# Minibinder against an Actinomycetes translation initiation inhibitor

An arginine stands out at this site on the target, an Actinomycetes translation initiation inhibitor. It shares a helix with exposed methionine, leucine and proline side chains, close to a loop carrying an asparagine.

Target sequence: MITYQDAPLPKFGNYSTLGFGGPGEIVVVAGQMGANADGEFPTSDGAEQVKATYDNIGIALAAAGLGFEHVVGFRTLLVGREMIPEFMKGRLDKFAEIYPSGVYPPNTIMIISGLVEEAARVEIEALAVRPAAS

Starting binder, 86 residues: MSAFDFLDALFEFRAEGRITRNAFVDNALEFKYNFVDYVENEDLKEEFKALMADAARKRLKGEFDDPEIFEEFLEEFEELYERIKN

A model of the two together, with the target as the first chain:
């Protein structure tokens, strides 16, 4: 079972300090972007790209028989600082559905100059654990 | 204006019961960390910093589990936000 815990450290964002998963398999979800099934970016709206990115992570997790409850942490790459409030908005929308307790997994956010896909404004990697069979 | 769009959404989610009290506070603290320097009025900025510092202490101590304490914070924050926008 995946659980989250805070440590007595300053936080500079909305996340848990620690994520615990195991025993089980480590599952890394390669960074997802807000592309549709055809590989296109139908919107330049940052919050919409964030939601699509989480939706794509959900698809990847489902292929392994997992869900967002199996995620121990995220790594988030944002193109430019102007993407920060759009990320916060998209995450607010999506996390109300996938983390209704209001307790979010660990996350690292990096502000970068660009992604390999020029239309992409966000990329998110997830680390998950598939619990050992019980 | 994306920063203020986020805050508008945050208040709306709380009013609709779509976000917990503690998650609302955590999102408000994250907004302060990222955007406090966008508040141009120095007196309002200091008031905002003071409100959020107090909220951070209360959050750490679990005081927002008390609905009255949370509602007082919510009212103060919403009132301050309206002044910051204008």
């Amino acid at each position: 079972m995946i659980t989250y815990q805070d440590a007595p450290l300053p936080k500079f964002g909305n996340y848990s300090t620690l994520g615990f998963g195991g025993p089980g398999e480590i599952v890394v979800v390669a960074g997802q972007m807000g592309a549709n099934a055809d590989g296109e970016f139908p919107t330049s709206d940052g919050a919409e790209q964030v939601k699509a990115t989480y939706d794509n992570i959900g698809i990847a997790l489902a292929a392994a028989g997992l869900g967002f409850e199996h995620v121990v942490g995220f790594r988030t790459l944002l193109v430019g600082r102007e993407m920060i409030p759009e990320f916060m908005k998209g995450r607010l929308d999506k996390f109300a559905e996938i983390y209704p307790s209001g307790v979010y997994p660990p996350n690292t956010i990096m502000i970068i100059s660009g992604l390999v896909e020029e239309a992409a404004r966000v990329e998110i990697e997830a680390l998950a654990v598939r619990p050992a069979a019980s | 204006m994306s920063a203020f769009d986020f805050l508008d959404a945050l208040f709306e989610f709380r009013a609709e019961g779509r976000i917990t009290r503690n998650a609302f506070v955590d999102n408000a603290l994250e907004f302060k960390y990222n955007f406090v320097d966008y508040v141009e009025n120095e007196d309002l900025k200091e008031e905002f910093k003071a409100l959020m510092a107090d909220a951070a202490r209360k959050r750490l101590k679990g005081e927002f589990d008390d609905p009255e304490i949370f509602e007082e914070f919510l009212e103060e924050f919403e009132e301050l936000y309206e002044r910051i926008k204008n």

All structures and binding outcomes here were computed, not measured.

At the start, Phe6 and Phe13 on the binder's first helix lay against the target helix, while Glu30 on its second formed a salt bridge with that arginine, Arg91. Mutations always refer to the binder. Each candidate was made from, and compared with, the best design up to that point, called the parent sequence.

## D26Y/N27L

Binder Asp26 rested against target Asn14, while Asn27 only grazed target Asn14, Met88, Arg91, Leu92 and Tyr104. Given D26Y/N27L, predicted binding was diminished. The tyrosine added contact with target Lys11 and the leucine met target Asn14 and Tyr104, but binder Phe35 left target Ile84 and Pro85. Greasier side chains may have suited this polar patch poorly.

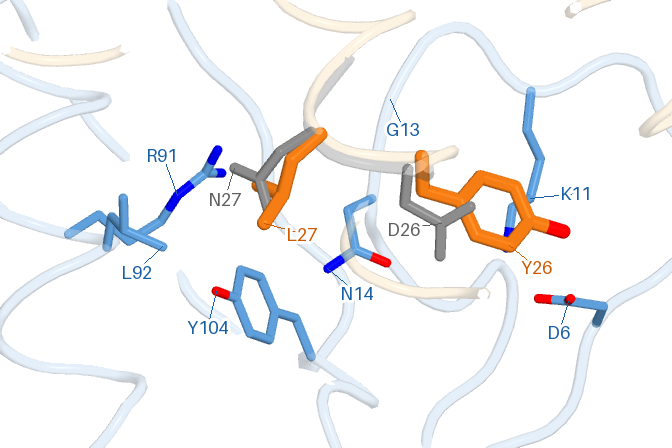
D26Y/N27L near target Lys11, Asn14 and Tyr104, with old side chains gray, new ones orange and target residues blue. Only one of the repeated predictions is pictured each time, with dashes for its possible hydrogen bonds; only those that persist from model to model count as bonds in the text.

## F13W/E30Q

Binder Phe13 covered target Leu92, Asp93 and Ala96; Glu30 touched target Gly13 and Met88 besides pairing with Arg91. This candidate badly hurt predicted binding. No reliable bound arrangement emerged. Glutamine cannot form the salt bridge and tryptophan may have been too bulky, but either could have been responsible.

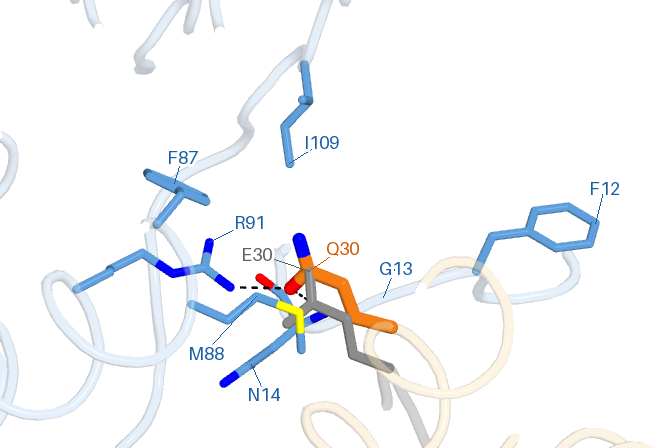
E30Q near target Gly13, Met88 and Arg91.

## N27T/F31N

Binder Asn27 sat loosely by target Asn14 and Arg91, and Phe31 skimmed target Met88. With N27T/F31N applied, binding was predicted to be reduced. Threonine hydrogen-bonded to target Asn14 and the new asparagine contacted Met88, while binder Phe35 again lost its contacts. A polar amide was probably a poor neighbor for methionine.

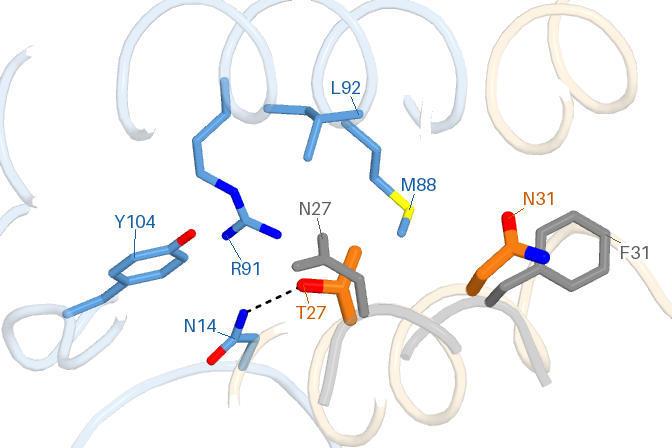
N27T/F31N near target Asn14 and Met88.

## F6M/F35Y

Binder Phe6 spanned target Met88, Lys89 and Leu92, and Phe35 lay on target Ile84 and Pro85. Given F6M/F35Y, expected binding was weaker. Tyrosine kept both contacts, but methionine missed target Leu92, suggesting that the broad ring covered this surface better.

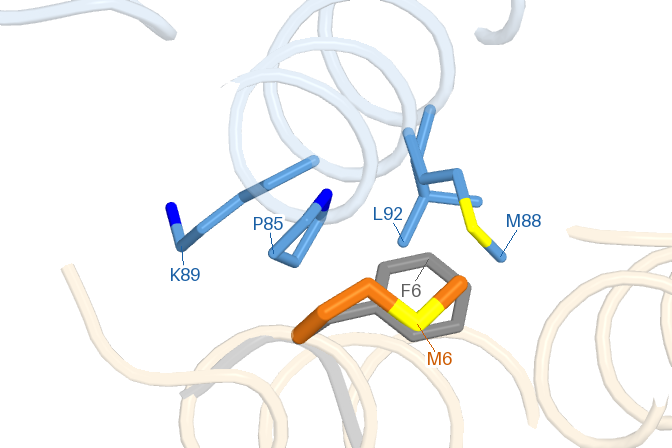
F6M near target Met88, Lys89 and Leu92.

## R18K/N27D

Binder Arg18, in a loop, brushed target Ala96, and Asn27 had only its glancing contacts around target Asn14 and Arg91. This pair helped predicted binding and became the parent sequence.

Lys18 stayed marginal, whereas Asp27 formed a salt bridge with target Arg91 and a hydrogen bond with Asn14. The backbone of binder Ala23 also bonded to that asparagine. A second carboxylate at the arginine was the likeliest reason, though it was not tested alone. Binder Phe35 lost its contacts here too, so they appeared dispensable.

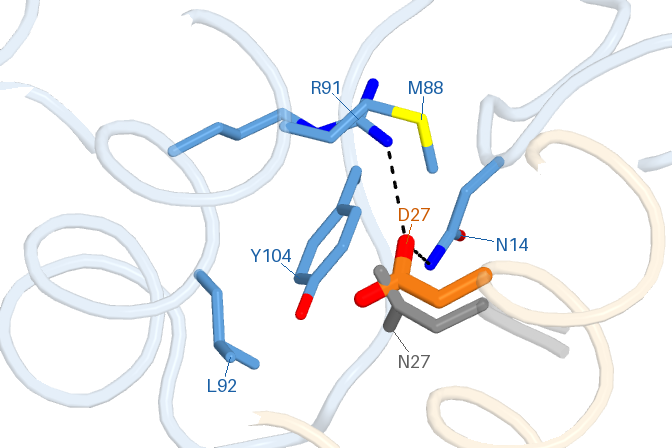
N27D near target Asn14, Met88 and Arg91.

## F6M/F31S

In the new parent sequence, binder Phe31 lay against target Pro85 and Met88, and Phe6 still reached target Leu92. With F6M/F31S applied, modelled binding was reduced. Methionine picked up target Pro85 but again missed Leu92, and serine scarcely reached Met88. New contacts elsewhere, including a backbone-mediated hydrogen bond between binder Tyr33 and target Arg81, apparently could not make up for two lost rings.

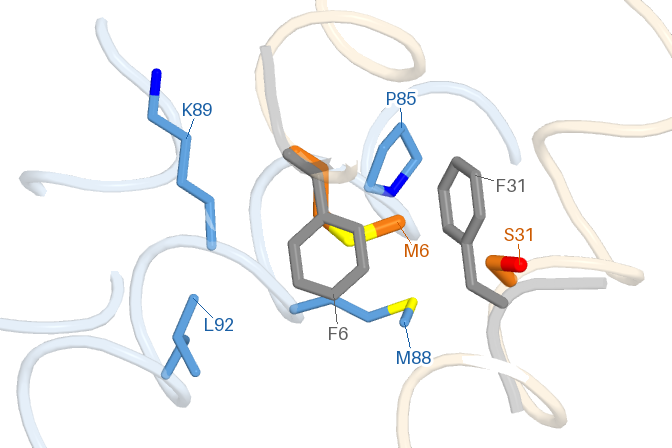
F6M/F31S near target Pro85, Met88 and Leu92.

## D26H/D27E

Binder Asp26 and Asp27 both touched target Asn14, with Asp27 also bridging to Arg91. Given D26H/D27E, predicted binding was greatly diminished. Both replacements kept the same contacts, so these did not explain the drop. Lost charge at position 26 or strain in the longer glutamate may have contributed.

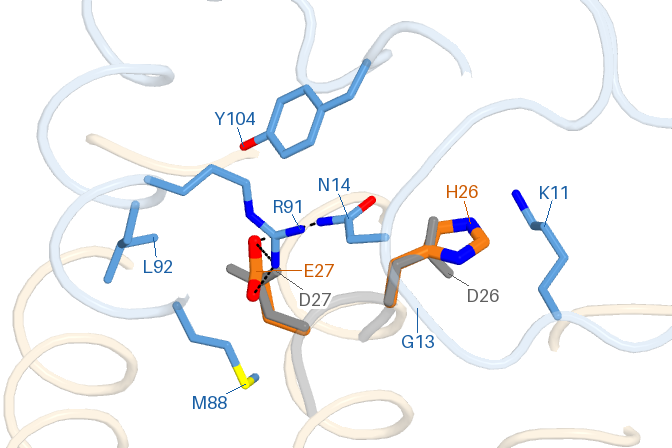
D26H/D27E near target Asn14 and Arg91.

## L10I/F31L

Binder Leu10 touched target Leu92, and Phe31 covered target Pro85 and Met88. These mutations hurt predicted binding severely. Isoleucine kept its contact, but the new leucine reached only target Met88. Binder Phe13 lost target Asp93, and binder Ala23 lost target Asn14 and Gly102, suggesting that altered side-chain shapes had shifted the binder's seating.

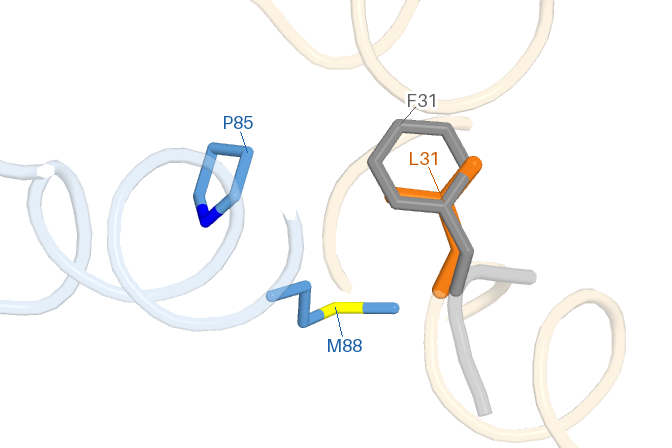
F31L near target Pro85 and Met88.

## S2A/N34Y

Binder Ser2 sat against target Pro85, and Asn34 against target Ile84. With S2A/N34Y applied, predicted binding was enhanced, and both mutations were carried forward. Alanine kept the proline contact, tyrosine covered both Ile84 and Pro85, and binder Asp27 now touched target Met88. Both mutations plausibly offered this nonpolar patch a better-matched surface.

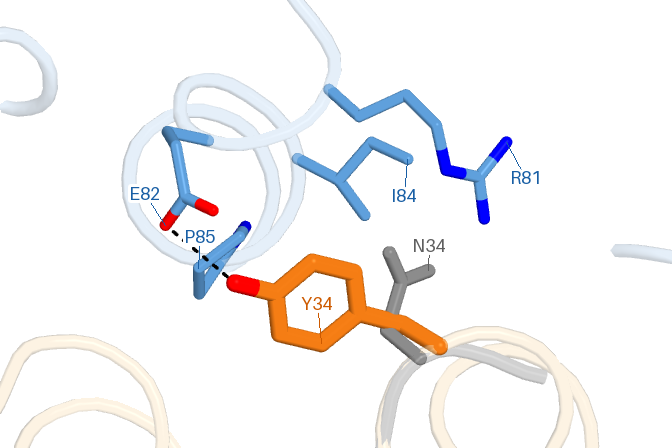
N34Y near target Ile84 and Pro85.

## A9L/D26Y

Binder Ala9 grazed target Lys89 and Leu92, while Asp26 adjoined target Asn14. Given A9L/D26Y, expected binding was much weaker. Yet contacts grew: leucine pressed on target Lys89 and Leu92, tyrosine reached target Lys11, and binder Ile19 met Leu92. Crowding was possible, and every candidate replacing Asp26 had fared worse, hinting that a small acid suited that position.

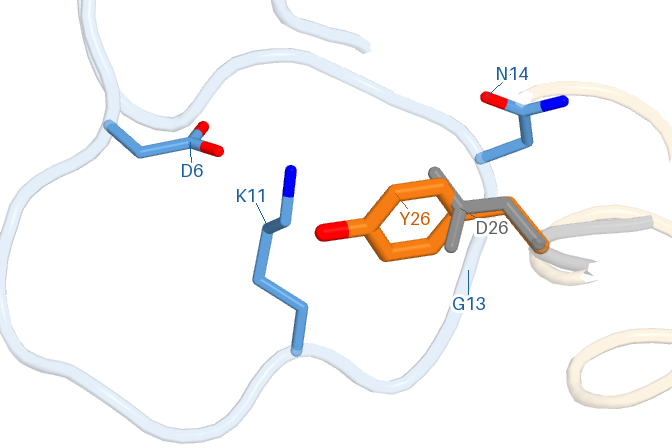
D26Y near target Lys11 and Asn14.

## D5M/Y33K

Binder Asp5 lightly touched target Lys89, and Tyr33 lay against target Phe12. This candidate hurt predicted binding. Methionine found no lasting contact, while lysine stayed on target Phe12 and hydrogen-bonded to its backbone. Giving up an aromatic pairing, or an acid near the target's lysine, may have cost more than that bond returned.

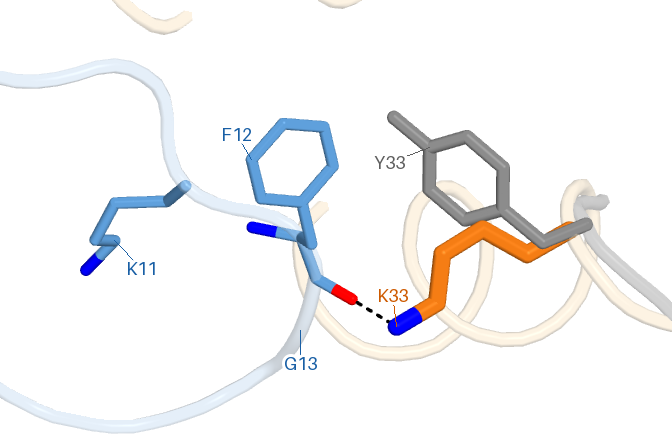
Y33K near target Phe12.

## A23L/D27S

Binder Ala23 touched target Gly102 and bonded to Asn14 through its backbone; Asp27 engaged target Asn14, Met88 and Arg91. With A23L/D27S applied, modelled binding was sharply reduced. Leucine gained target Tyr104 but lost the backbone bond, and serine kept only a hydrogen bond to Asn14. Binder Asp26 also left that asparagine. Dismantling the salt bridge and its surrounding network was the probable cause.

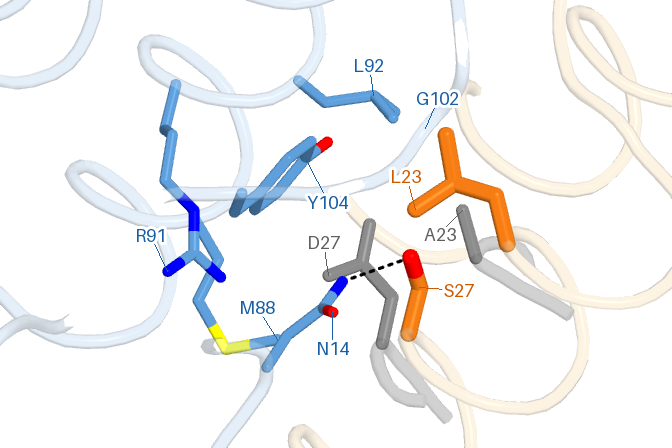
A23L/D27S near target Asn14, Arg91, Gly102 and Tyr104.

## K58L/L60K

Lys58 and Leu60, on the binder's third helix, had no persistent contact with the target. Given K58L/L60K, predicted binding was improved, making this the parent sequence. Neither new residue engaged the target, and the only added contact joined binder Ala9 to target Lys89. Any benefit was presumably indirect, perhaps through the binder's own helix packing.

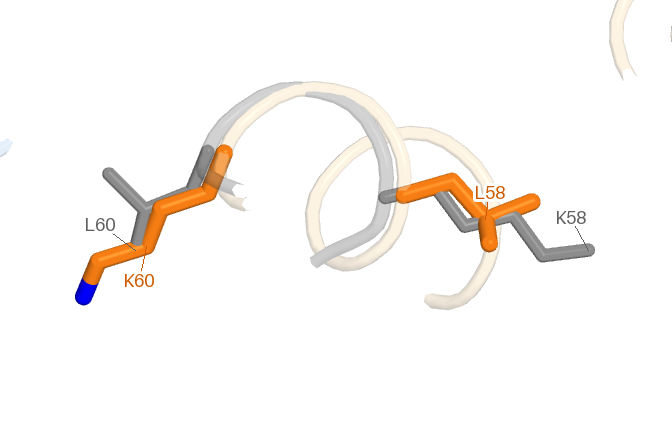
K58L/L60K, with no target residue near enough to be drawn.

## A3N/A23N

Binder Ala3 skimmed target Pro85, and Ala23 sat by target Asn14 and Gly102. This pair hurt predicted binding. Asn3 contacted the proline, while Asn23 hydrogen-bonded to target Asn14 and the Gly102 backbone and touched Tyr104. However, binder Ala2, Ala9 and Asp27 lost target Pro85, Lys89 and Met88 respectively, so the larger side chains may have nudged the helices out of place.

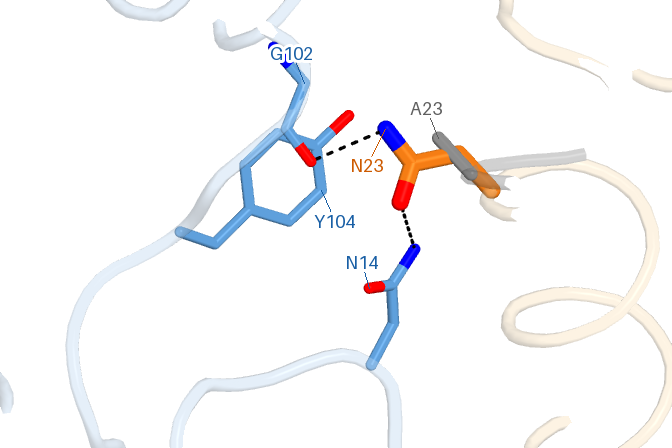
A23N near target Asn14, Gly102 and Tyr104.

## F6L/F13Y

Binder Phe6 and Phe13 met target Leu92 and its neighbors from either side. With F6L/F13Y applied, predicted binding was greatly reduced. Tyrosine kept its contacts and added a hydrogen bond to target Asp93, but leucine traded Leu92 for Pro85. Binder Asp27 lost target Met88, and binder Phe31 lost Pro85. As with methionine at position 6, poorer coverage of Leu92 was a plausible cause, though the tyrosine could have shared the blame.

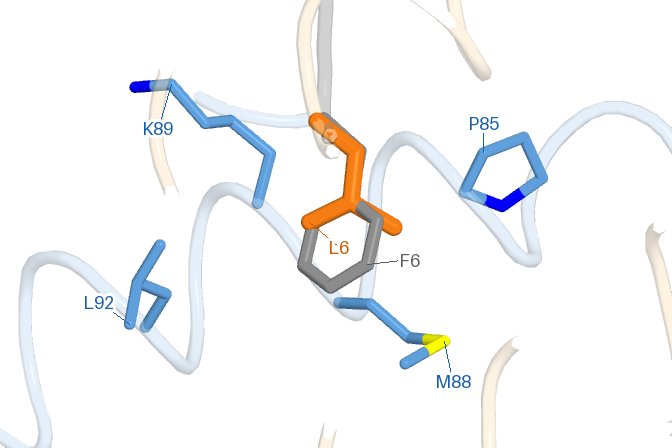
F6L near target Pro85, Met88 and Leu92.

## A23N/G62N

Binder Ala23 adjoined target Asn14 and Gly102, while Gly62, in a loop, had no stable target contact. Given A23N/G62N, expected binding was diminished. Asn23 repeated its hydrogen bonds and Tyr104 contact, and Asn62 stayed off the target. The contacts left the drop unexplained, although every candidate enlarging Ala23 had fared worse.

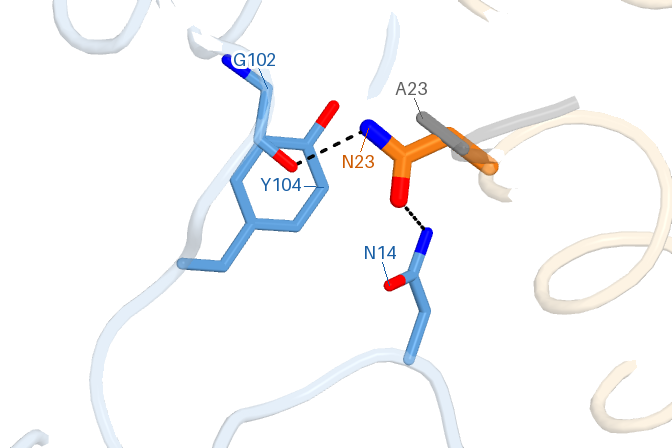
A23N beside target Asn14, Gly102 and Tyr104.

## The best design

The best design carried S2A/R18K/N27D/N34Y/K58L/L60K. It was predicted to bind far better than the starting binder, with a confidently modelled interface.

Final sequence: MAAFDFLDALFEFRAEGKITRNAFVDDALEFKYYFVDYVENEDLKEEFKALMADAARLRKKGEFDDPEIFEEFLEEFEELYERIKN

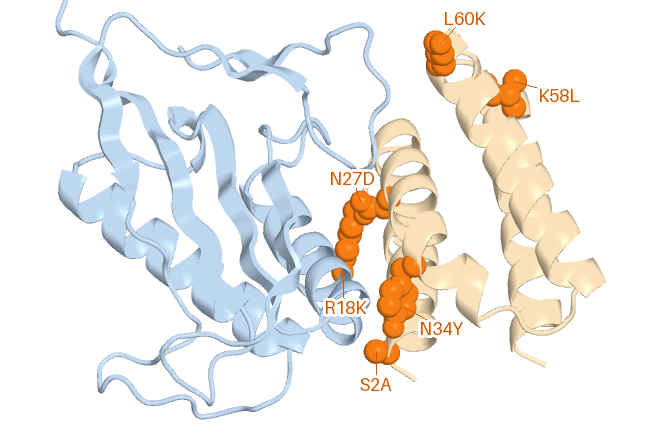
The whole final complex, with the target pale blue, the binder pale orange and side chains that differ from the start as orange spheres.

## What this target wants

Mutations came in pairs, so preferences at single positions were inferred. The predictions favored a compact acidic cluster on the binder: Asp27 and Glu30 paired with target Arg91 and hydrogen-bonded to Asn14, with Asp26 alongside. A small Ala23 let the binder's backbone reach that asparagine too.

Around this cluster, they favored nonpolar and aromatic coverage. Binder Phe6, Leu10 and Phe13 covered target Leu92, and Phe31 lay over target Pro85 and Met88. Binder Tyr34 spanned target Ile84 and Pro85, while Tyr33 met target Phe12.

The predictions disfavored removing or lengthening the acids, replacing the rings at binder positions 6, 13, 31 and 33, and adding bulk at 9, 23 or 26. Extra contacts and hydrogen bonds often accompanied weaker predicted binding, so alone they were a poor reason to keep a mutation.